# Reshaping a nanobody's loops against a NodB homology domain

The target is a NodB homology domain-containing protein from Erysipelotrichales: MDNFKPSYETYKKIISDIKETGKYCDYSNAIDKDEFILMRHDIEFSIERAYNLSLVESENGFYSTYFVQITNNFYNAFSLKNMILLKQMIDNGHHIGLHYHLNGQTDFLEVRDGVRDQIRILSEMLGTKIDRFSIHRPIKEVYYHKIQIPGIYNAYAPEFFSYADEITDYTKLDVKYIADSKHHWNYGIPLGKDLTENKKIQILIHPFSWTEEGYDNFNNFKSLLNEKDDELITTLNDEFKRFSEIHNEIKNEQCYFHIDK

The starting binder is a 119-residue nanobody: EVQLVESGGGLVQPGGSLRLSCAASGRGYVLLSMGWFRQAPGQEREFVALIKVPRGKTDYSDSAKGRFTISRDNAKNTVYLQMNSLKPEDTGVYFCAAEFVGTTLSTYWGQGTQVTVSS

This is the structural model for those sequences.
């Protein structure tokens, strides 16, 4: 039924099939087209996973949009490591945009102004113009599809997204939406009929779900925890000359608890 | 933490070929580029070739251009140096180098592999 296998091997087939349609384009090219396929990535949890997915794409002549958060608790977009990774993604032909976290906001004007401010901050930090955004966990009260900022593409604007809360007849949707949210396919699969039978498609792929191995949800979260642990250990080793000794002592203390049984 | 394992060196006649390889690993680090440097006895280490992870952009020293080809196997984090039309002046210890980023950006070095080109 739900055949979600998020390995890089599967992803290569997805981007190959998208390219074969001849419909693949960017937000800047899609507005005047009768047919398009857009690929968007919302970076949640790990910029390193986004970087790795972007390498798979560019190695196969495919270039897409990566929306990054700057106010989340999972990663610091402005660390030396992450800044280098994001800049290399840009240099490699990908677009970076803002993935705006609402943080409990419900006021349209506050959100609009927040998006504009964070786009400016992201642009200044990366040294490049940022011209696009998406909203993390959008809610009806924000009217997220109506946010317009001159010169900035909104991934939820009606030109790209028909699933906004103002549409009550889903049989009249102009743009098909396909997403891998919550580690499974939603609203369709970006292969076969769903690519050929729909004129306009926006695809959301979260880099968090995609690895060389292609884990199920449980093992994917295990792999994230291991990744975050490795990152913390590396950071501690780089910042504190003696940390490797302390780390070994911590591991040995944990071993003693098991031996005493 | 970061480990580089080289192989492929040896003895070859002038005009011959060798293929060097280097496998890189580093938990908690991101690999950005790999390359080769060489050192002849009594000489300073000199640049030979570089490949960047994104798009595989390459750079070569003047002495390597047209004779040597650097390539990378993305699945294995392994870089190769195909050395053709070898000359006695190519003799030396060849070192793999890898640029990794963690908290800082640093270059790491392999142990080196001997290449000897003699008639």
């Amino acid at each position: 039924m739900d055949n979600f296998k998020p390995s890089y091997e599967t992803y290569k087939k997805i981007i190959s099939d998208i390219k074969e349609t001849g419909k693949y384009c960017d937000y800047s090219n899609a507005i005047d087209k009768d047919e398009f396929i857009l690929m968007r990535h919302d970076i949640e949890f790990s910029i390193e996973r986004a970087y790795n997915l972007s390498l798979v794409e560019s190695e196969n002549g495919f270039y897409s949009t990566y929306f990054v958060q700057i106010t989340n608790n999972f990663y610091n977009a402005f660390s030396l490591k992450n800044m280098i990774l994001l800049k290399q993604m840009i240099d490699n032909g990908h677009h970076i945009g803002l993935h705006y976290h609402l943080n409990g906001q419900t006021d349209f004007l506050e959100v609009r102004d927040g998006v504009r401010d964070q786009i400016r901050i992201l642009s200044e930090m990366l040294g490049t113009k940022i011209d696009r955004f998406s909203i993390h966990r959008p809610i009806k009260e924000v009217y997220y599809h109506k946010i317009q900022i001159p010169g900035i593409y909104n991934a939820y604007a009606p030109e790209f997204f028909s699933y906004a809360d103002e549409i009550t007849d889903y049989t009249k949707l102009d743009v098909k939406y396909i997403a891998d949210s919550k580690h499974h396919w939603n609203y369709g699969i970006p292969l076969g009929k769903d690519l050929t039978e729909n004129k306009k498609i926006q695809i959301l792929i979260h880099p968090f779900s995609w690895t060389e191995e292609g884990y199920d949800n449980f093992n994917n979260f295990k792999s994230l925890l291991n990744e975050k642990d490795d990152e913390l250990i590396t950071t501690l080793n780089d910042e504190f000359k003696r940390f490797s000794e302390i780390h070994n002592e911590i591991k040995n203390e944990q071993c003693y608890f098991h031996i005493d049984k | 933490e970061v480990q580089l394992v080289e192989s492929g060196g040896g003895l070859v006649q002038p005009g011959g070929s060798l293929r060097l390889s280097c496998a890189a690993s580093g938990r908690g680090y991101v690999l950005l580029s790999m390359g080769w440097f060489r050192q002849a006895p009594g000489q300073e280490r000199e640049f030979v070739a570089l490949i960047k992870v994104p798009r595989g952009k390459t750079d070569y020293s003047d002495s390597a251009k047209g004779r040597f080809t650097i390539s990378r196997d993305n699945a294995k984090n392994t870089v190769y140096l195909q050395m053709n039309s070898l000359k006695p002046e190519d003799t030396g210890v060849y070192f793999c180098a890898a640029e990794f980023v963690g908290t800082t950006l640093s270059t790491y070095w392999g142990q080196g592999t001997q290449v000897t080109v003699s008639s």

The site lies across several target helices. Hydrophobic side chains, including Leu80, Ile84 and Leu85, sit alongside Lys81, the polar Gln88 and Asn92, and an acidic, threonine-bearing stretch from Asp230 to Glu239. All three of the nanobody's binding loops, CDR1, CDR2 and CDR3, reach this surface.

Residues are numbered sequentially along each chain, not by an antibody scheme. Every structure and binding effect here is calculated, with none measured experimentally. Each variant is compared with the parent, meaning the best design up to that point.

## CDR2 beside the target's Asn92

P54S comes out ahead in the prediction. The binder's Pro54 rests against the target's Leu55 and Asn92, whereas serine forms a hydrogen bond with Asn92. Elsewhere, the binder's Val53 leaves Leu55, while its Val30 and Val101 pick up the target's Lys81 and Leu80, respectively. A small polar residue plausibly suits the neighboring amide and lets the loops settle differently. This variant becomes the parent.

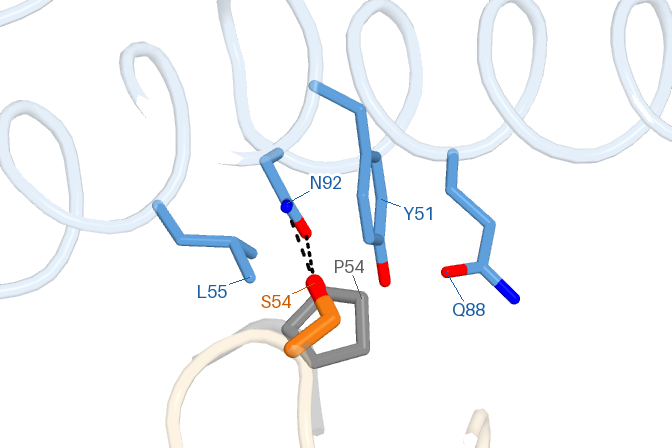
P54S near the target's Tyr51, Leu55, Gln88 and Asn92, with the old side chain in gray, the new one in orange and target residues in blue. Only one of the repeated predictions is pictured each time, with dashes for its possible hydrogen bonds; the text follows the consensus of the predictions, so the two can differ.

## CDR1 and the target's Asp230

R27K leaves the prediction about level. The binder's Arg27 lies against the target's Asp230, forms a salt bridge with it and makes a backbone hydrogen bond to Thr234. Lysine keeps the packing and the backbone bond but drops the bridge, suggesting that this ion pair adds little. The parent keeps arginine.

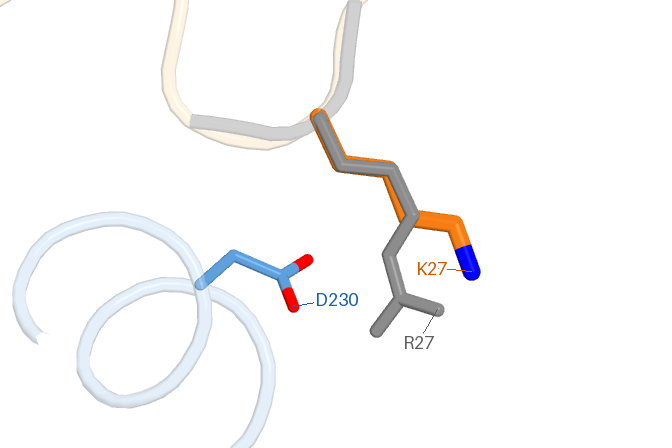
R27K beside the target's Asp230.

With R27K + L105I, the calculation again shows no real preference. Lys27 behaves as before, and in CDR3 isoleucine meets the target's Ile84 just as the binder's Leu105 does. Both replacements largely conserve the chemistry, and neither is carried forward.

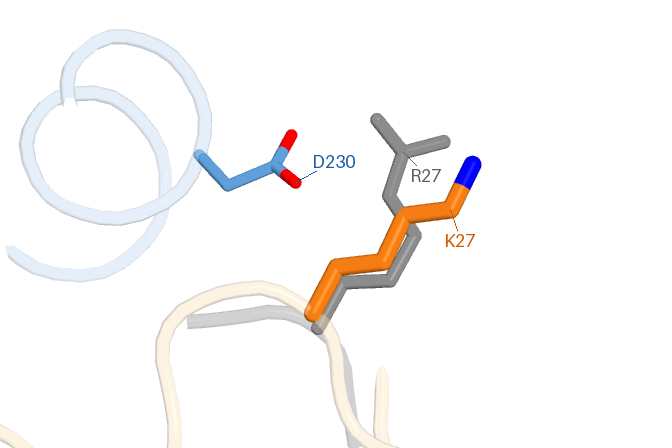
The R27K replacement and the target's Asp230.

## The CDR3 and CDR1 loops around Lys81

G102S is neither favored nor disfavored. The binder's Gly102 only grazes the target's Lys81, and serine adds an equally faint touch on Thr234. There seems to be room for a side chain, though serine may be too short to use it. Glycine stays.

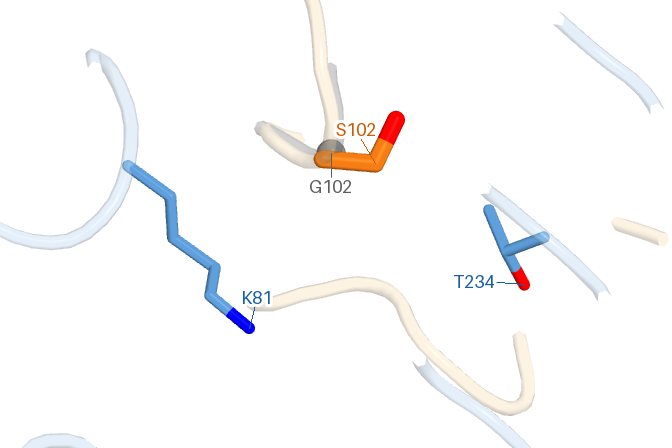
G102S with the target's Lys81 and Thr234.

V101G falls far behind in the prediction. The binder's Val101 nestles against the target's Leu80 and Lys81, whose long hydrocarbon stem offers a nonpolar surface. With glycine, the calculation finds no reliable placement for the nanobody, so there are no new contacts to read. Losing a hydrophobic anchor and loosening the loop are both plausible causes, and valine is retained.

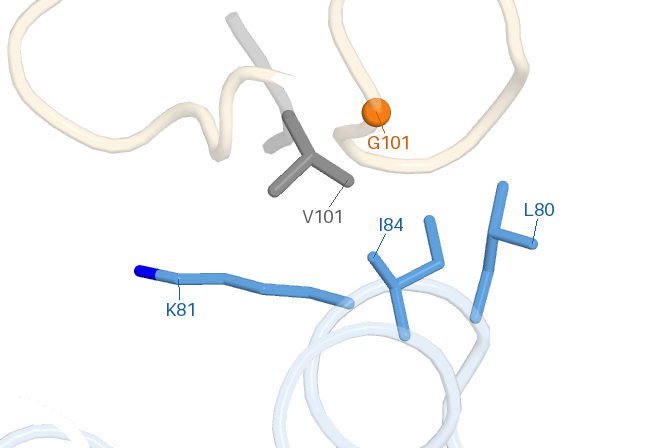
V101G near the target's Leu80, Lys81 and Ile84.

The calculation strongly disfavors G28L. The binder's Gly28, in CDR1, skims the target's Lys81, Asp230, Glu231 and Thr234, and with leucine the binding arrangement becomes uncertain. The space may be too tight, or the loop may need a backbone shape that glycine adopts most easily. The parent is unchanged.

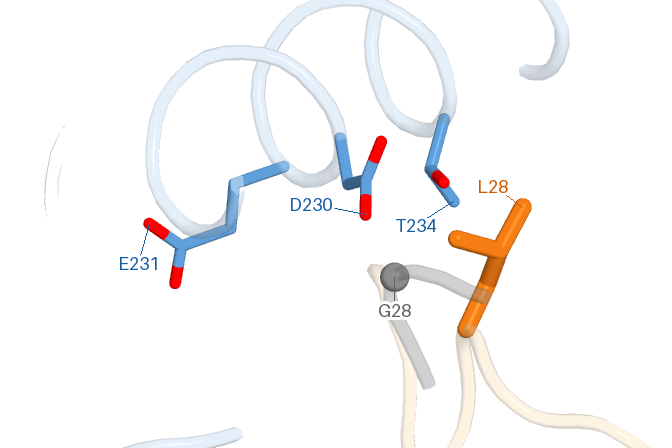
G28L with the target's Asp230, Glu231 and Thr234.

L105I alone comes out about even with the parent. Either isomer gives the binder a hydrophobic contact with the target's Ile84. A hydrogen bond also appears between the binder's Tyr29 and the target's Asp238, but without a clear predicted benefit, so leucine remains.

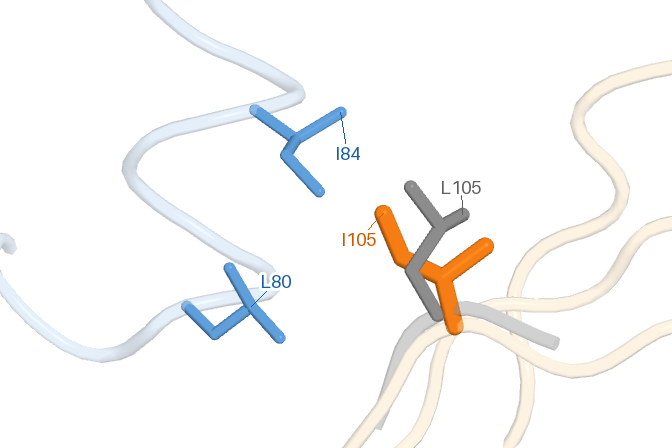
L105I beside the target's Leu80 and Ile84.

## Position 55 in CDR2

R55N is favored by the calculation. The binder's Arg55 leans on the target's Asn92, which the shorter asparagine only brushes. Next door, the binder's Ser54 gains packing against the target's Gln88 and trades its earlier hydrogen bond to Asn92 for one involving the backbone. The binder's Val30 loses the target's Tyr51.

One reading is that removing bulk lets Ser54 seat better, so a replacement can help through its neighbor. The parent now carries P54S + R55N.

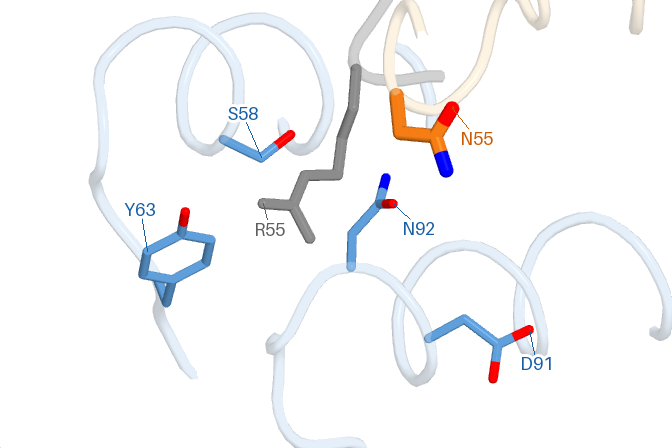
R55N among the target's Ser58, Tyr63, Asp91 and Asn92.

## CDR1 and CDR3 at Asp230, Thr234 and Ile84

On this parent, R27K makes little difference to the prediction. The binder's Arg27 has no salt bridge to lose here, and lysine reproduces both its packing against the target's Asp230 and its backbone bond to Thr234. Arginine stays.

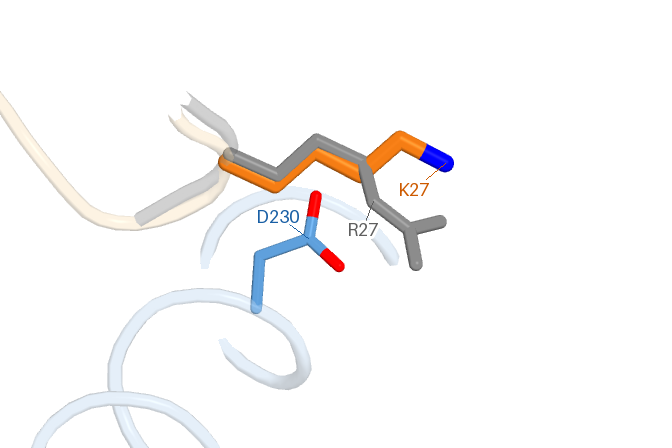
R27K next to the target's Asp230.

L105I also finishes roughly level. The binder's Leu105 now makes only glancing contact with the target's Leu80 and Ile84, while isoleucine sits more firmly against Ile84. The binder's Thr103 gains the target's Thr235, but its Leu32 loses Ile84. These changes may cancel, and the replacement is not kept.

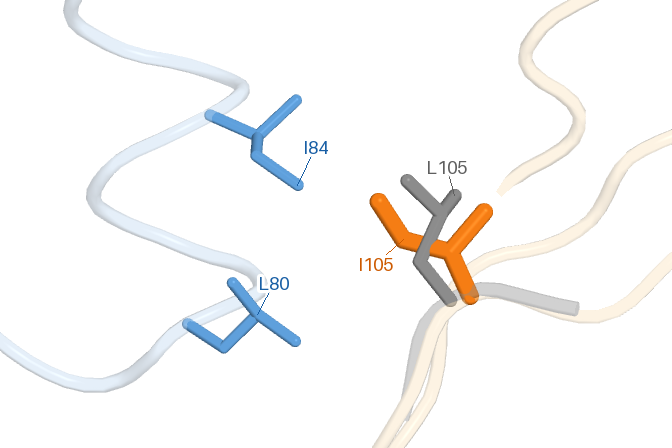
L105I with the target's Leu80 and Ile84.

Y29G comes out behind in the prediction. The binder's Tyr29 covers the target's Thr234, whereas glycine keeps no consistent hold on the target. The binder's Arg27 also loses its contacts with Asp230 and Thr234, although Val30 regains the target's Tyr51. A substantial side chain at position 29 probably steadies this stretch of CDR1, and tyrosine remains in the parent.

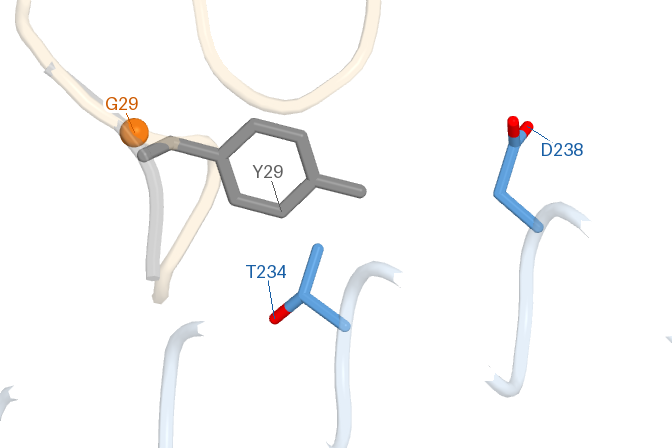
Y29G near the target's Thr234 and Asp238.

G28N + L105I is heavily disfavored by the calculation. Where glycine made only light contact, the binder's Asn28 presses against the target's Asp230 and Thr234, hydrogen bonding to the backbone of the former and also to the latter. However, the binder's Arg27 loses its hold on those same residues. Ile105 meets the target's Ile84, and Thr103 gains Thr235, as with L105I alone.

Since L105I by itself is neutral on this parent, G28N is the likely cause. As with leucine, a side chain at position 28 may disturb the loop's fit, which new hydrogen bonds do not make up for. Neither replacement is kept.

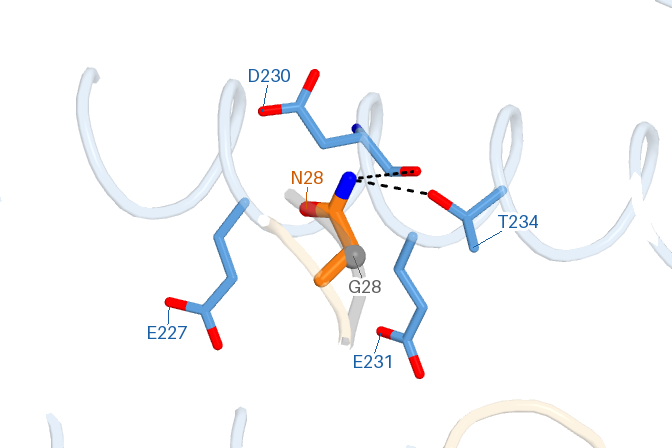
G28N with the target's Glu227, Asp230, Glu231 and Thr234.

## CDR2 near Asp91 and Asn92

N55Y trails the parent in the prediction. The binder's Asn55 hardly reaches the target's Asn92, while tyrosine lies against both Asp91 and Asn92, and the binder's Val30 recovers the target's Tyr51. These added contacts do not explain the setback. Still, both arginine and tyrosine fare worse than asparagine, which suggests a preference for less bulk. Asn55 stays.

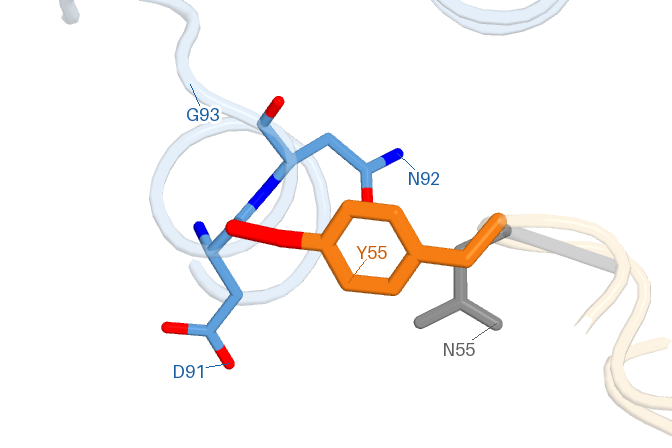
N55Y beside the target's Asp91, Asn92 and Gly93.

## The helix bearing Thr234 and Asp238

Y29R + G102Q comes out ahead in the prediction. The binder's Arg29 preserves tyrosine's packing against the target's Thr234 and adds a salt bridge to Asp238. Where Gly102 only grazed the target's Lys81, glutamine hydrogen bonds to Lys81 and Thr235 and rests against Lys81 and Thr234.

Arginine complements this acidic stretch, and glutamine's longer amide side chain can span helices in a way that serine did not. Both are plausible contributors, but neither is tested alone, so the credit belongs to the pair. Both are carried forward.

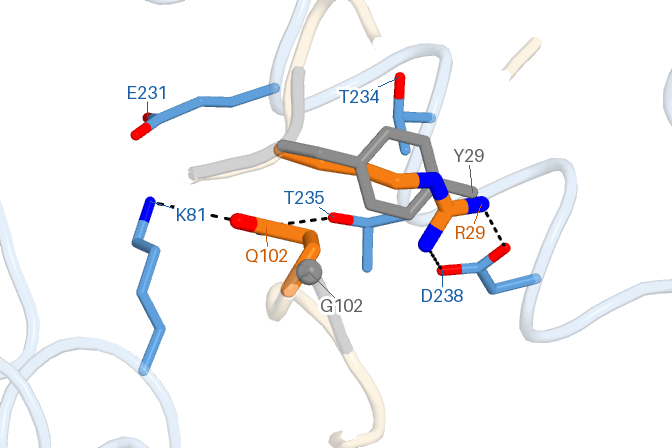
Y29R + G102Q with the target's Lys81, Glu231, Thr234, Thr235 and Asp238.

## What this target wants from a binder

The best design carries Y29R + P54S + R55N + G102Q. It comes out far ahead of the starting nanobody in the prediction, with a confidently modelled interface.

Its sequence is: EVQLVESGGGLVQPGGSLRLSCAASGRGRVLLSMGWFRQAPGQEREFVALIKVSNGKTDYSDSAKGRFTISRDNAKNTVYLQMNSLKPEDTGVYFCAAEFVQTTLSTYWGQGTQVTVSS

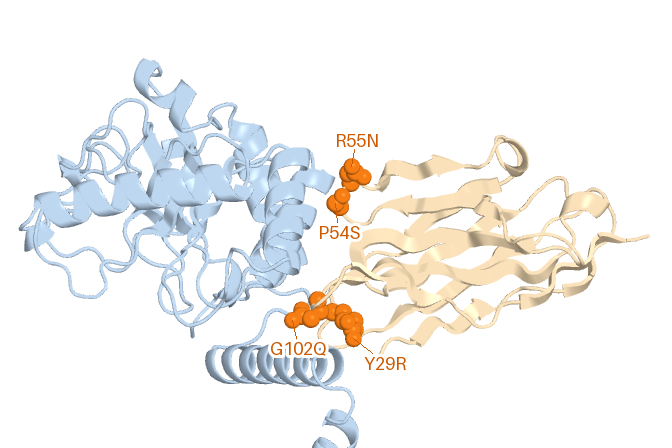
The whole final complex, with the target in pale blue, the binder in pale orange and side chains that differ from the start as orange spheres.

The predictions favor a hydrophobic center, with the binder's Val101 against the target's Leu80 and Lys81. The binder's Val30 meets Glu48, Lys81 and Leu85, and its Leu32 meets Ile84, though neither is varied here.

Along the target's acidic helix, they favor long, polar binder side chains: Arg29 reaching Asp238, together with Gln102 linking Lys81 and Thr235. The binder's Thr103, also untested, adds a hydrogen bond to Asp238. In CDR2, the preference is for compact polar residues, with Ser54 beside the target's Gln88 and Asn92, followed by Asn55.

Binder position 27 accepts arginine or lysine, and position 105 accepts leucine or isoleucine. The calculations argue against adding a side chain at Gly28, reducing position 29 or 101 to glycine, or placing a bulky residue at 55, even when a replacement creates new contacts.